# A Nanobody Against a Fibrobacter DUF3791 Protein

The starting design is a nanobody that sits against a largely helical face of its target, a DUF3791 domain-containing protein from an unclassified Fibrobacter. All structures and binding outcomes here come from computation, and none has been measured.

Target sequence: MAVKCMSHDLDYRKTHLAVAAIENAALKLGVDSADLFARLQKYGIVKDGLFSFYEELHTQSLDWVSDFIIESLQNREAREV

Starting nanobody: EVQLVESGGGLVQAGGSLRLSCAASGFTYEPLFVTWYRQAPGKEREWVAAITLGGSTNYADSVKGRFTISRDNSKNTVYLQMNSLKPEDTAVYYCNVAYLDDDGRFKKYWGQGTQVTVSS

The predicted pose of the binder on its target:
């Protein structure tokens, strides 16, 4: 029970951060959140960025995390020719 | 080869100031964000300040108004200006950088740390 609760709790917190930050980023960009999610997924920003950096990100404001998302996406799209 | 060099630590009297530097080299691209952490003996590491590539900043409550994080992207260097230092700021300060490598993979690096000691 305790082990399951801790693991499940962490996964919920990672998902909550990601959903909140992506929705806020979509609002800031003026785009549809589902379209933004697809663009982020293409470059691994959700799994390899938001989830992998959870410890660094979860202590930050939502706007700061959203800025990280936007800047990461713009950086990756600018590198694509 | 990627390198991350912290500097600027030292011994200072309470009320004094120090400027820490986190210089990154060997990156093809600028770091996506940089976070300063600190760890005092016998305590857990805690975040202090963070800055994104575009300059968005955030601070721990314990340092707001006293510490300023900034970056100079032309030098690939992040600074932590620490003013009005207190004995409780005594710790090893680490920078942590997140960046995107040439293969498009997210990477993070930790510096080796720089000691800050604030005497009363």
């Amino acid at each position: 029970m305790a082990v399951k609760c801790m693991s499940h709790d962490l996964d919920y917190r990672k998902t909550h951060l990601a959903v909140a930050a992506i929705e806020n980023a979509a609002l800031k960009l003026g785009v549809d959140s589902a379209d933004l999610f697809a663009r982020l997924q293409k470059y691994g920003i959700v799994k390899d960025g938001l989830f992998s950096f959870y410890e660094e990100l979860h202590t930050q404001s939502l706007d700061w995390v959203s800025d990280f998302i936007i800047e990461s996406l713009q950086n990756r799209e600018a590198r694509e020719v | 080869e990627v390198q991350l060099v912290e500097s600027g630590g030292g011994l200072v009297q309470a009320g004094g100031s120090l400027r820490l530097s986190c210089a990154a080299s060997g990156f093809t691209y600028e770091p996506l964000f940089v976070t300063w952490y600190r760890q005092a003996p016998g305590k857990e590491r805690e975040w202090v300040a963070a800055i994104t590539l575009g300059g968005s900043t955030n601070y721990a409550d314990s340092v707001k108004g006293r510490f300023t994080i900034s970056r100079d992207n032309s030098k690939n260097t992040v600074y932590l200006q620490m003013n009005s230092l207190k004995p409780e700021d005594t710790a090893v300060y680490y920078c942590n950088v997140a960046y995107l490598d040439d293969d498009g993979r997210f990477k993070k690096y930790w510096g080796q740390g720089t000691q800050v000691t604030v005497s009363s």

Numbering runs sequentially along each chain, not by an antibody scheme. Residues belong to the nanobody unless marked as the target's.

In CDR1, F33 nestles among target F53, E56, L57, W64 and F68. CDR2 lies along target W64 and hydrogen-bonds to target Q60, D67 and E71, while framework W47 meets target T59 and Q60. In CDR3, L100 rests against target R76 and R79, F106 covers target I45, D48, G49 and F53, and K108 forms a salt bridge with target E56.

Each trial mutates the baseline, the best design so far, and is compared with it.

## CDR2 and the surroundings of target F53 and E56

Q: What does S56Y/F106L do in trial 1?

A: It is predicted to diminish binding sharply and is dropped. In the baseline, S56 hydrogen-bonds to target D67 and F106 lies against target F53. The mutant cannot be placed reliably, so its contacts offer no explanation.

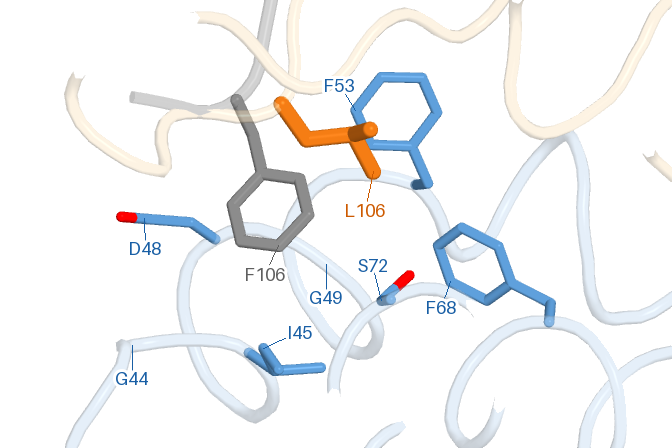
F106L near target I45, D48, G49 and F53, with the old side chain gray, the new one orange and target residues blue. Here and below, any dashes link polar atoms that lie close in one sampled model; the text follows the consensus of the predictions, so the two can differ.

Q: How does I51L/N96K fare in trial 2?

A: Predicted binding holds about level, so the baseline stays. Position 51 still only grazes target W64. K96 makes a salt bridge with target E56, which N96 hardly reaches, yet the pair gains nothing evident.

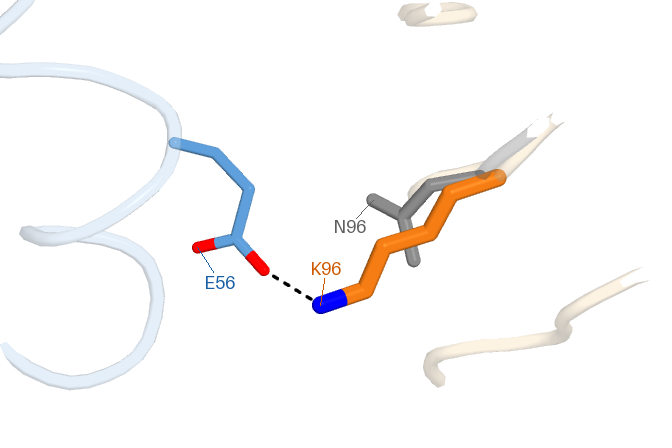
N96K beside target E56.

Q: What follows from N96E/D102L in trial 3?

A: Binding is again predicted to change little, and neither mutation is kept. E96 brings a like charge close to target E56, while position 102 has no lasting contact either way. With trial 2, this suggests that charge at 96 matters little.

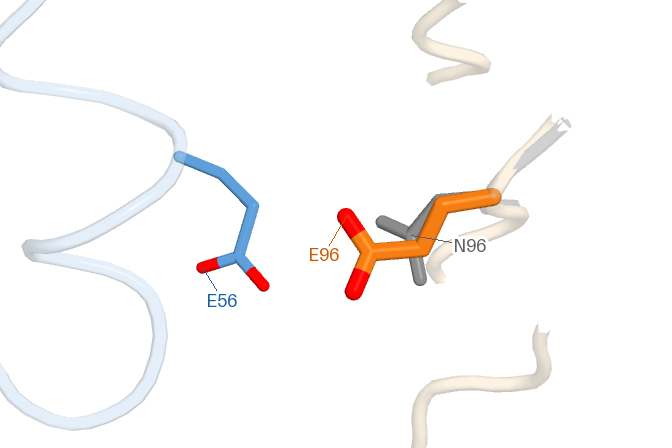
N96E beside target E56.

Q: Trial 4 introduces G54R/K108R. What happens?

A: The pair is predicted to diminish binding greatly and is discarded. The baseline has the G54 backbone bonded to target E71 and K108 paired with target E56, but the mutant has no dependable pose. Arginine might crowd the CDR2 turn, though neither mutation is tested alone.

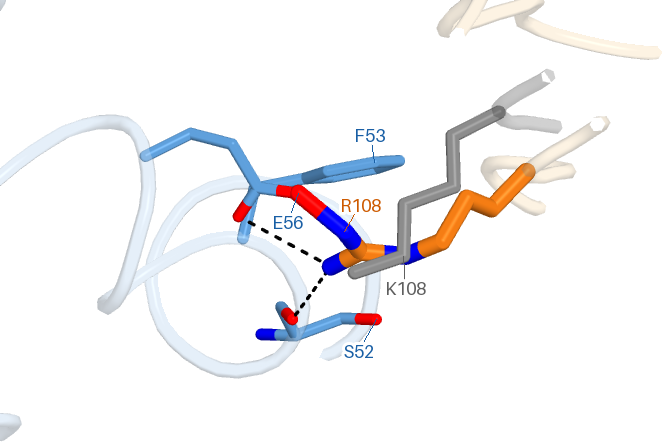
K108R with target S52, F53 and E56.

## Around target R76 and R79

Q: What is the effect of Y29F/N96T in trial 5?

A: It is predicted to diminish binding, so the baseline stands. F29 leans on target R79 as tyrosine does, T96 loses a faint contact with target E56, and F106 gains one with target F68. These small shifts do not clearly explain the loss.

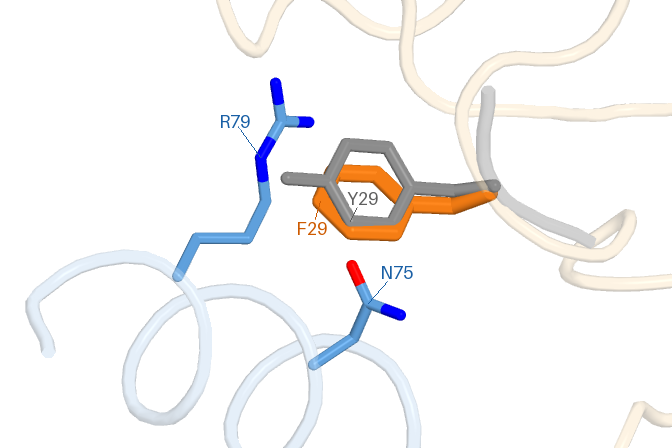
Y29F near target N75 and R79.

Q: How does I51L/L100D compare in trial 6?

A: It is predicted to boost binding and becomes the baseline. Where L100 merely rests against target R76 and R79, D100 forms salt bridges with both and hydrogen-bonds to target N75. F106 also reaches target S72 and R76. Because position 51 stays marginal, as in trial 2, matching the arginines' positive charge is the likelier cause.

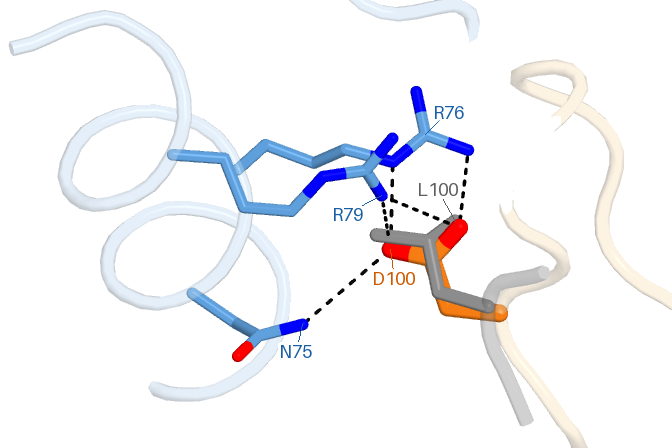
L100D with target N75, R76 and R79.

## The aromatic patch at target W64 and F68

Q: What comes of Y29G/F33L in trial 7?

A: This pair is predicted to diminish binding steeply and is rejected. G29 gives up a slight contact with target R79. L33 retains target W64 and F68 but loses target F53, E56 and L57, and several CDR2 hydrogen bonds vanish. Leucine seems too small to span this patch.

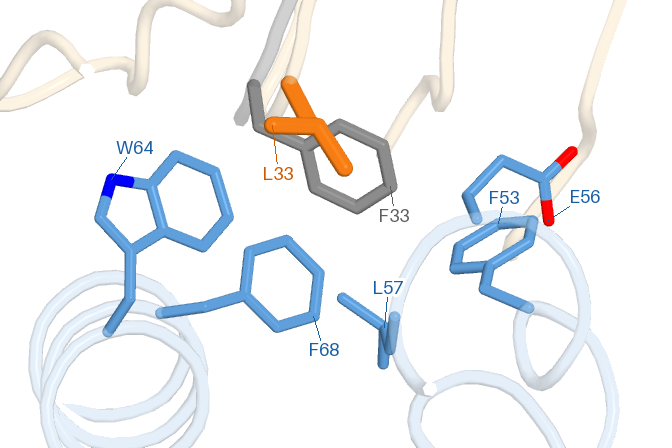
F33L among target F53, E56, L57, W64 and F68.

Q: And A50F/L51A in trial 8?

A: Predicted binding is greatly diminished, leaving the baseline in place. A50 sits directly against target W64, which L51 only brushes. A phenyl ring may not fit there, but without a trustworthy mutant pose that remains a guess.

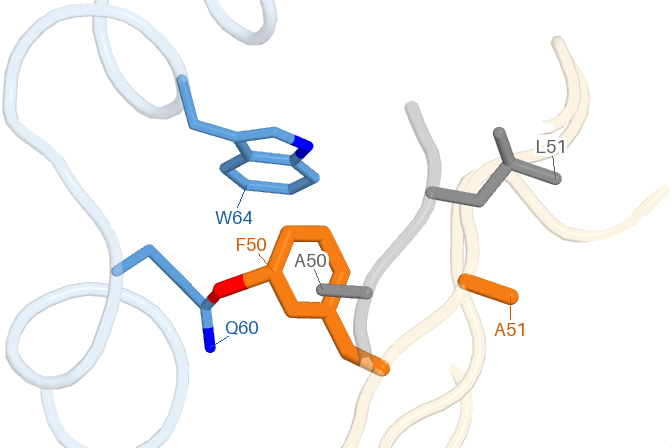
A50F/L51A near target Q60 and W64.

Q: Trial 9 combines F33L/S56K. With what result?

A: The combination is predicted to diminish binding sharply and is set aside. K56 replaces serine's hydrogen bond to target D67 with a salt bridge, but L33 again loses target F53 and L57, and the L53 backbone releases target E71. The echo of trial 7 casts suspicion on F33L.

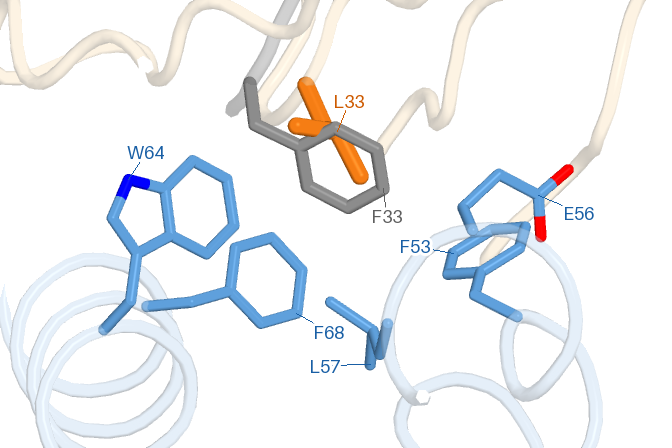
F33L beside target F53, E56, L57, W64 and F68.

Q: What does L32Q/F33I/L51N do in trial 10?

A: It is predicted to diminish binding heavily, and nothing carries forward. Q32 trades contact with target S72 for a hydrogen bond to target N75, and N51 remains peripheral. I33 holds only target W64 and F68, again suggesting that an aliphatic side chain lacks the ring's reach.

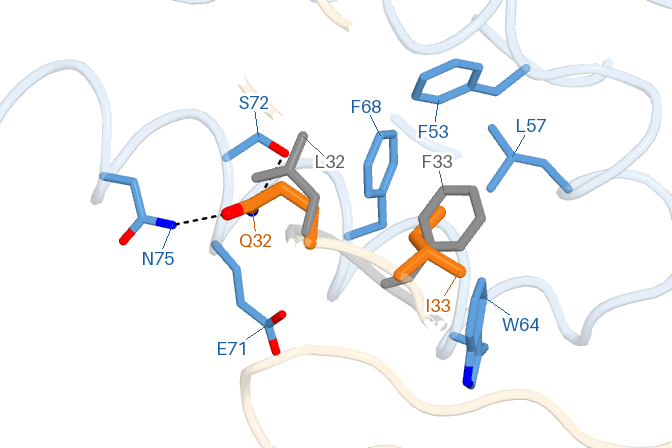
L32Q/F33I with target F53, W64, F68, S72 and N75.

Q: How does L32I/T52S/S56G fare in trial 11?

A: Together these are predicted to diminish binding greatly, so all are dropped. I32 loses target S72, serine at 52 loses target F68 and the hydrogen bond to target E71, and G56 has no hydroxyl for target D67. Thinning CDR2's polar network plausibly contributes.

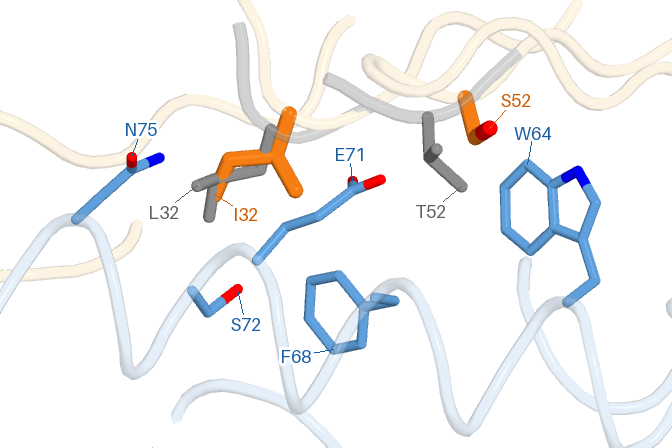
L32I/T52S with target W64, F68, E71 and S72.

Q: What about L32W/S56Y/K108Y in trial 12?

A: Predicted binding is sharply diminished, and the baseline remains. The original residues touch target F68, D67 and E56 respectively, but the mutant settles into no credible arrangement. Added bulk may be responsible; S56Y also appears in trial 1, though never alone.

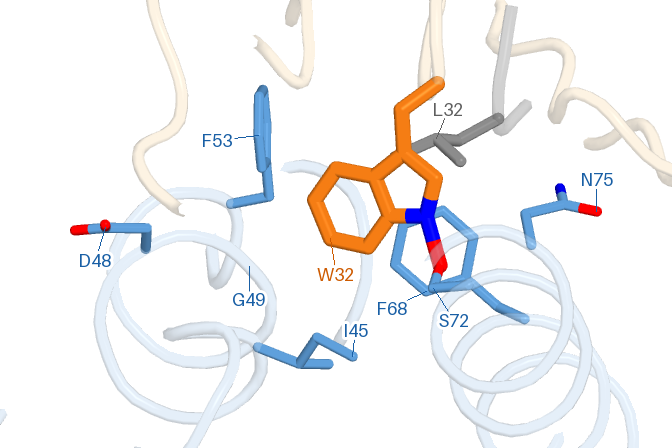
L32W near target F53, F68, S72 and N75.

## CDR3 and CDR2 along the target's last helix

Q: Trial 13 introduces G104D/K107R. What follows?

A: The pair is predicted to boost binding, and both mutations enter the baseline. G104 only skims the target, whereas D104 lies against target R76, bonds to it through the backbone and forms a salt bridge with target R79. The D101 backbone also engages target R79. Position 107 still just brushes target F53, so the added acid is the more plausible contributor.

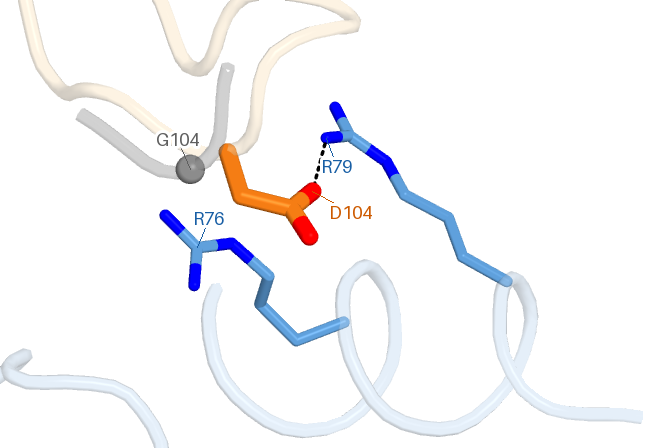
G104D with target R76 and R79.

Q: What is the effect of D100Y/D101S/K108R in trial 14?

A: It is predicted to diminish binding steeply and is discarded. S101 and R108 preserve most earlier contacts. Y100 hydrogen-bonds to target R76 and R79 but cannot form aspartate's salt bridges, and D104 shifts its bridge from target R79 to target R76. Lost negative charge is a reasonable explanation.

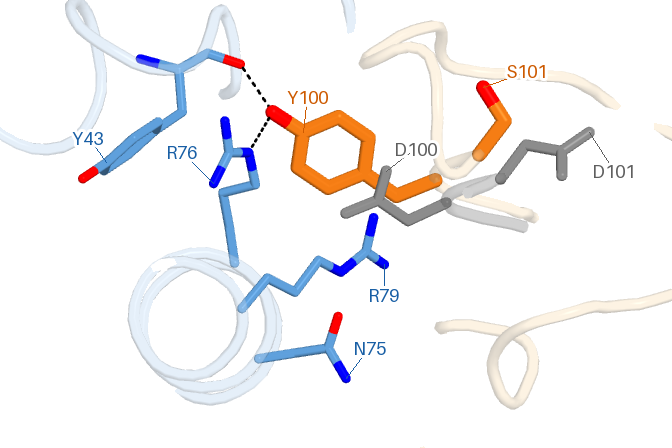
D100Y/D101S near target Y43, N75, R76 and R79.

Q: How does E30L/L51I/D102E compare in trial 15?

A: This set is predicted to boost binding and becomes the baseline. Neither L30 nor E102 steadily touches the target, and the restored I51 grazes target W64 as leucine does. Elsewhere, T52 meets target F68 and D104 adds a salt bridge with target R76. The mutated residues' own contacts do not explain the gain.

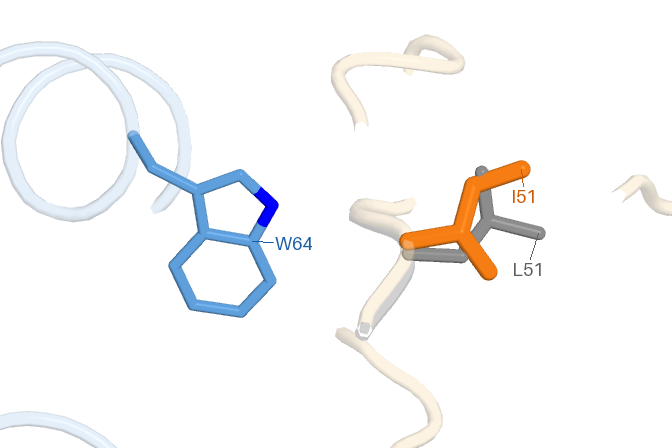
L51I beside target W64.

Q: What comes of N58Y/D100S in trial 16?

A: The mutations are predicted to diminish binding greatly and are not kept. Y58 hydrogen-bonds to target D67 instead of target Q60, and F33 slips from target F53 and E56. S100 offers target R76 and R79 hydrogen bonds in place of salt bridges. As in trial 14, a neutral residue seems a poor substitute, although N58Y may share the blame.

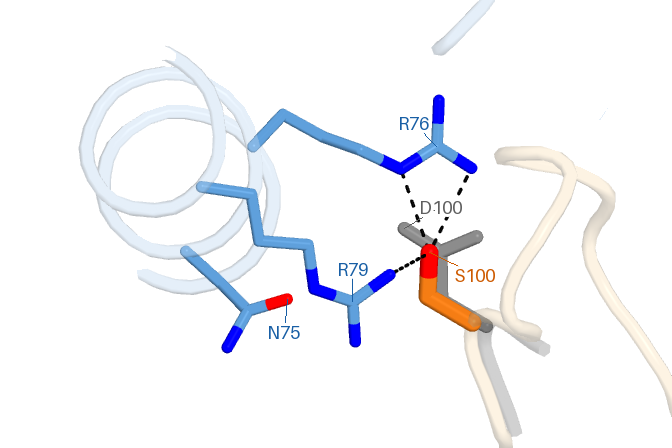
D100S with target N75, R76 and R79.

Q: What does S56T/T57I do in trial 17?

A: It is predicted to leave binding about the same, so the baseline stays. T56 preserves serine's hydrogen bonds to target W64 and D67, and position 57 remains at the fringe of target W64. Either small hydroxyl side chain appears to suit 56.

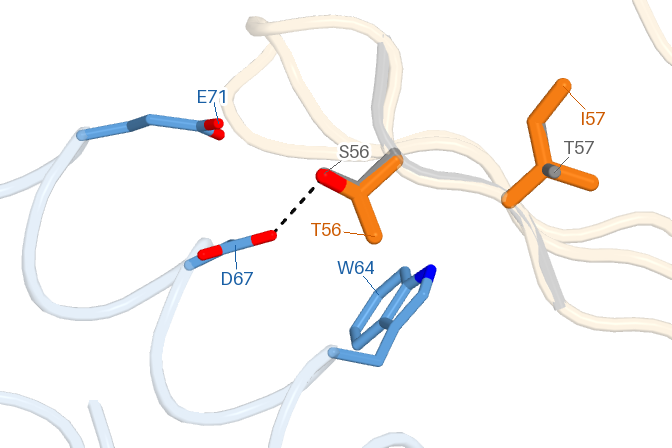
S56T/T57I near target W64, D67 and E71.

Q: Trial 18 applies D104G/R107K. What happens?

A: Predicted binding scarcely moves, and the baseline retains D104 and R107. G104 loses the salt bridges but keeps the backbone bond to target R76, while 107 stays marginal. This reverses trial 13 without evident cost, so that pair's benefit may depend on the surrounding sequence.

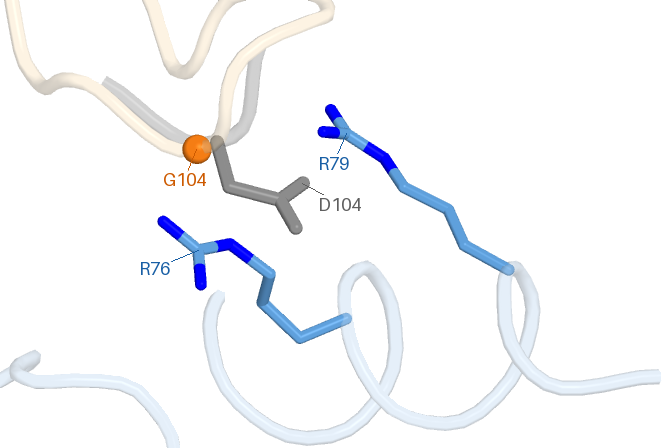
D104G with target R76 and R79.

Q: How does L30G/D104G fare in trial 19?

A: It is predicted to diminish binding and is dropped. Position 30 has no stable contact before or after. G104 again loses its salt bridges, and now the D100 and D101 backbones also release target R79. Comparison with trial 18 points toward L30G, perhaps through a looser CDR1, though position 107 differs too.

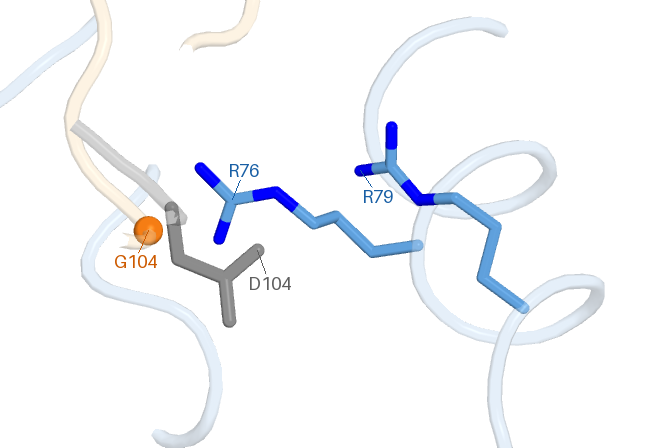
D104G beside target R76 and R79.

## The whole interface

The best design is that of trial 15, carrying E30L/L100D/D102E/G104D/K107R. Together these mutations are predicted to boost binding greatly over the start, and the interface is modelled with confidence.

Final nanobody: EVQLVESGGGLVQAGGSLRLSCAASGFTYLPLFVTWYRQAPGKEREWVAAITLGGSTNYADSVKGRFTISRDNSKNTVYLQMNSLKPEDTAVYYCNVAYDDEDDRFRKYWGQGTQVTVSS

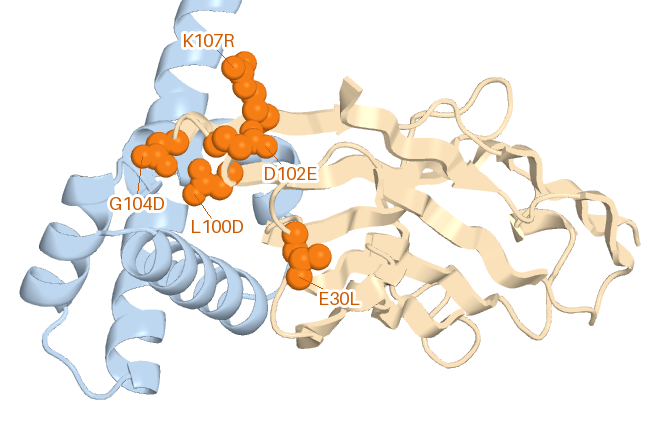
The final complex, with the target pale blue, the nanobody pale orange and side chains that differ from the start as orange spheres.

The predictions favor negative charge facing target R76 and R79, most consistently as aspartate at 100; another at 104 fits but appears dispensable. They favor phenylalanine at 33, spanning the patch from target F53 to target F68, with L32, W47, F106 and K108 retained around it. Along target W64, D67 and E71, they favor a compact CDR2: A50, T52, G54 and serine or threonine at 56, with N58 reaching target Q60.

Since mutations always come in groups, the cautions are inferences. The predictions disfavor aliphatic replacements at 33, neutral residues at 100, bulky ones at 50, 54 or 56, and possibly glycine at 30. An extra salt bridge, as from lysine at 56 or 96, is no guarantee of stronger predicted binding.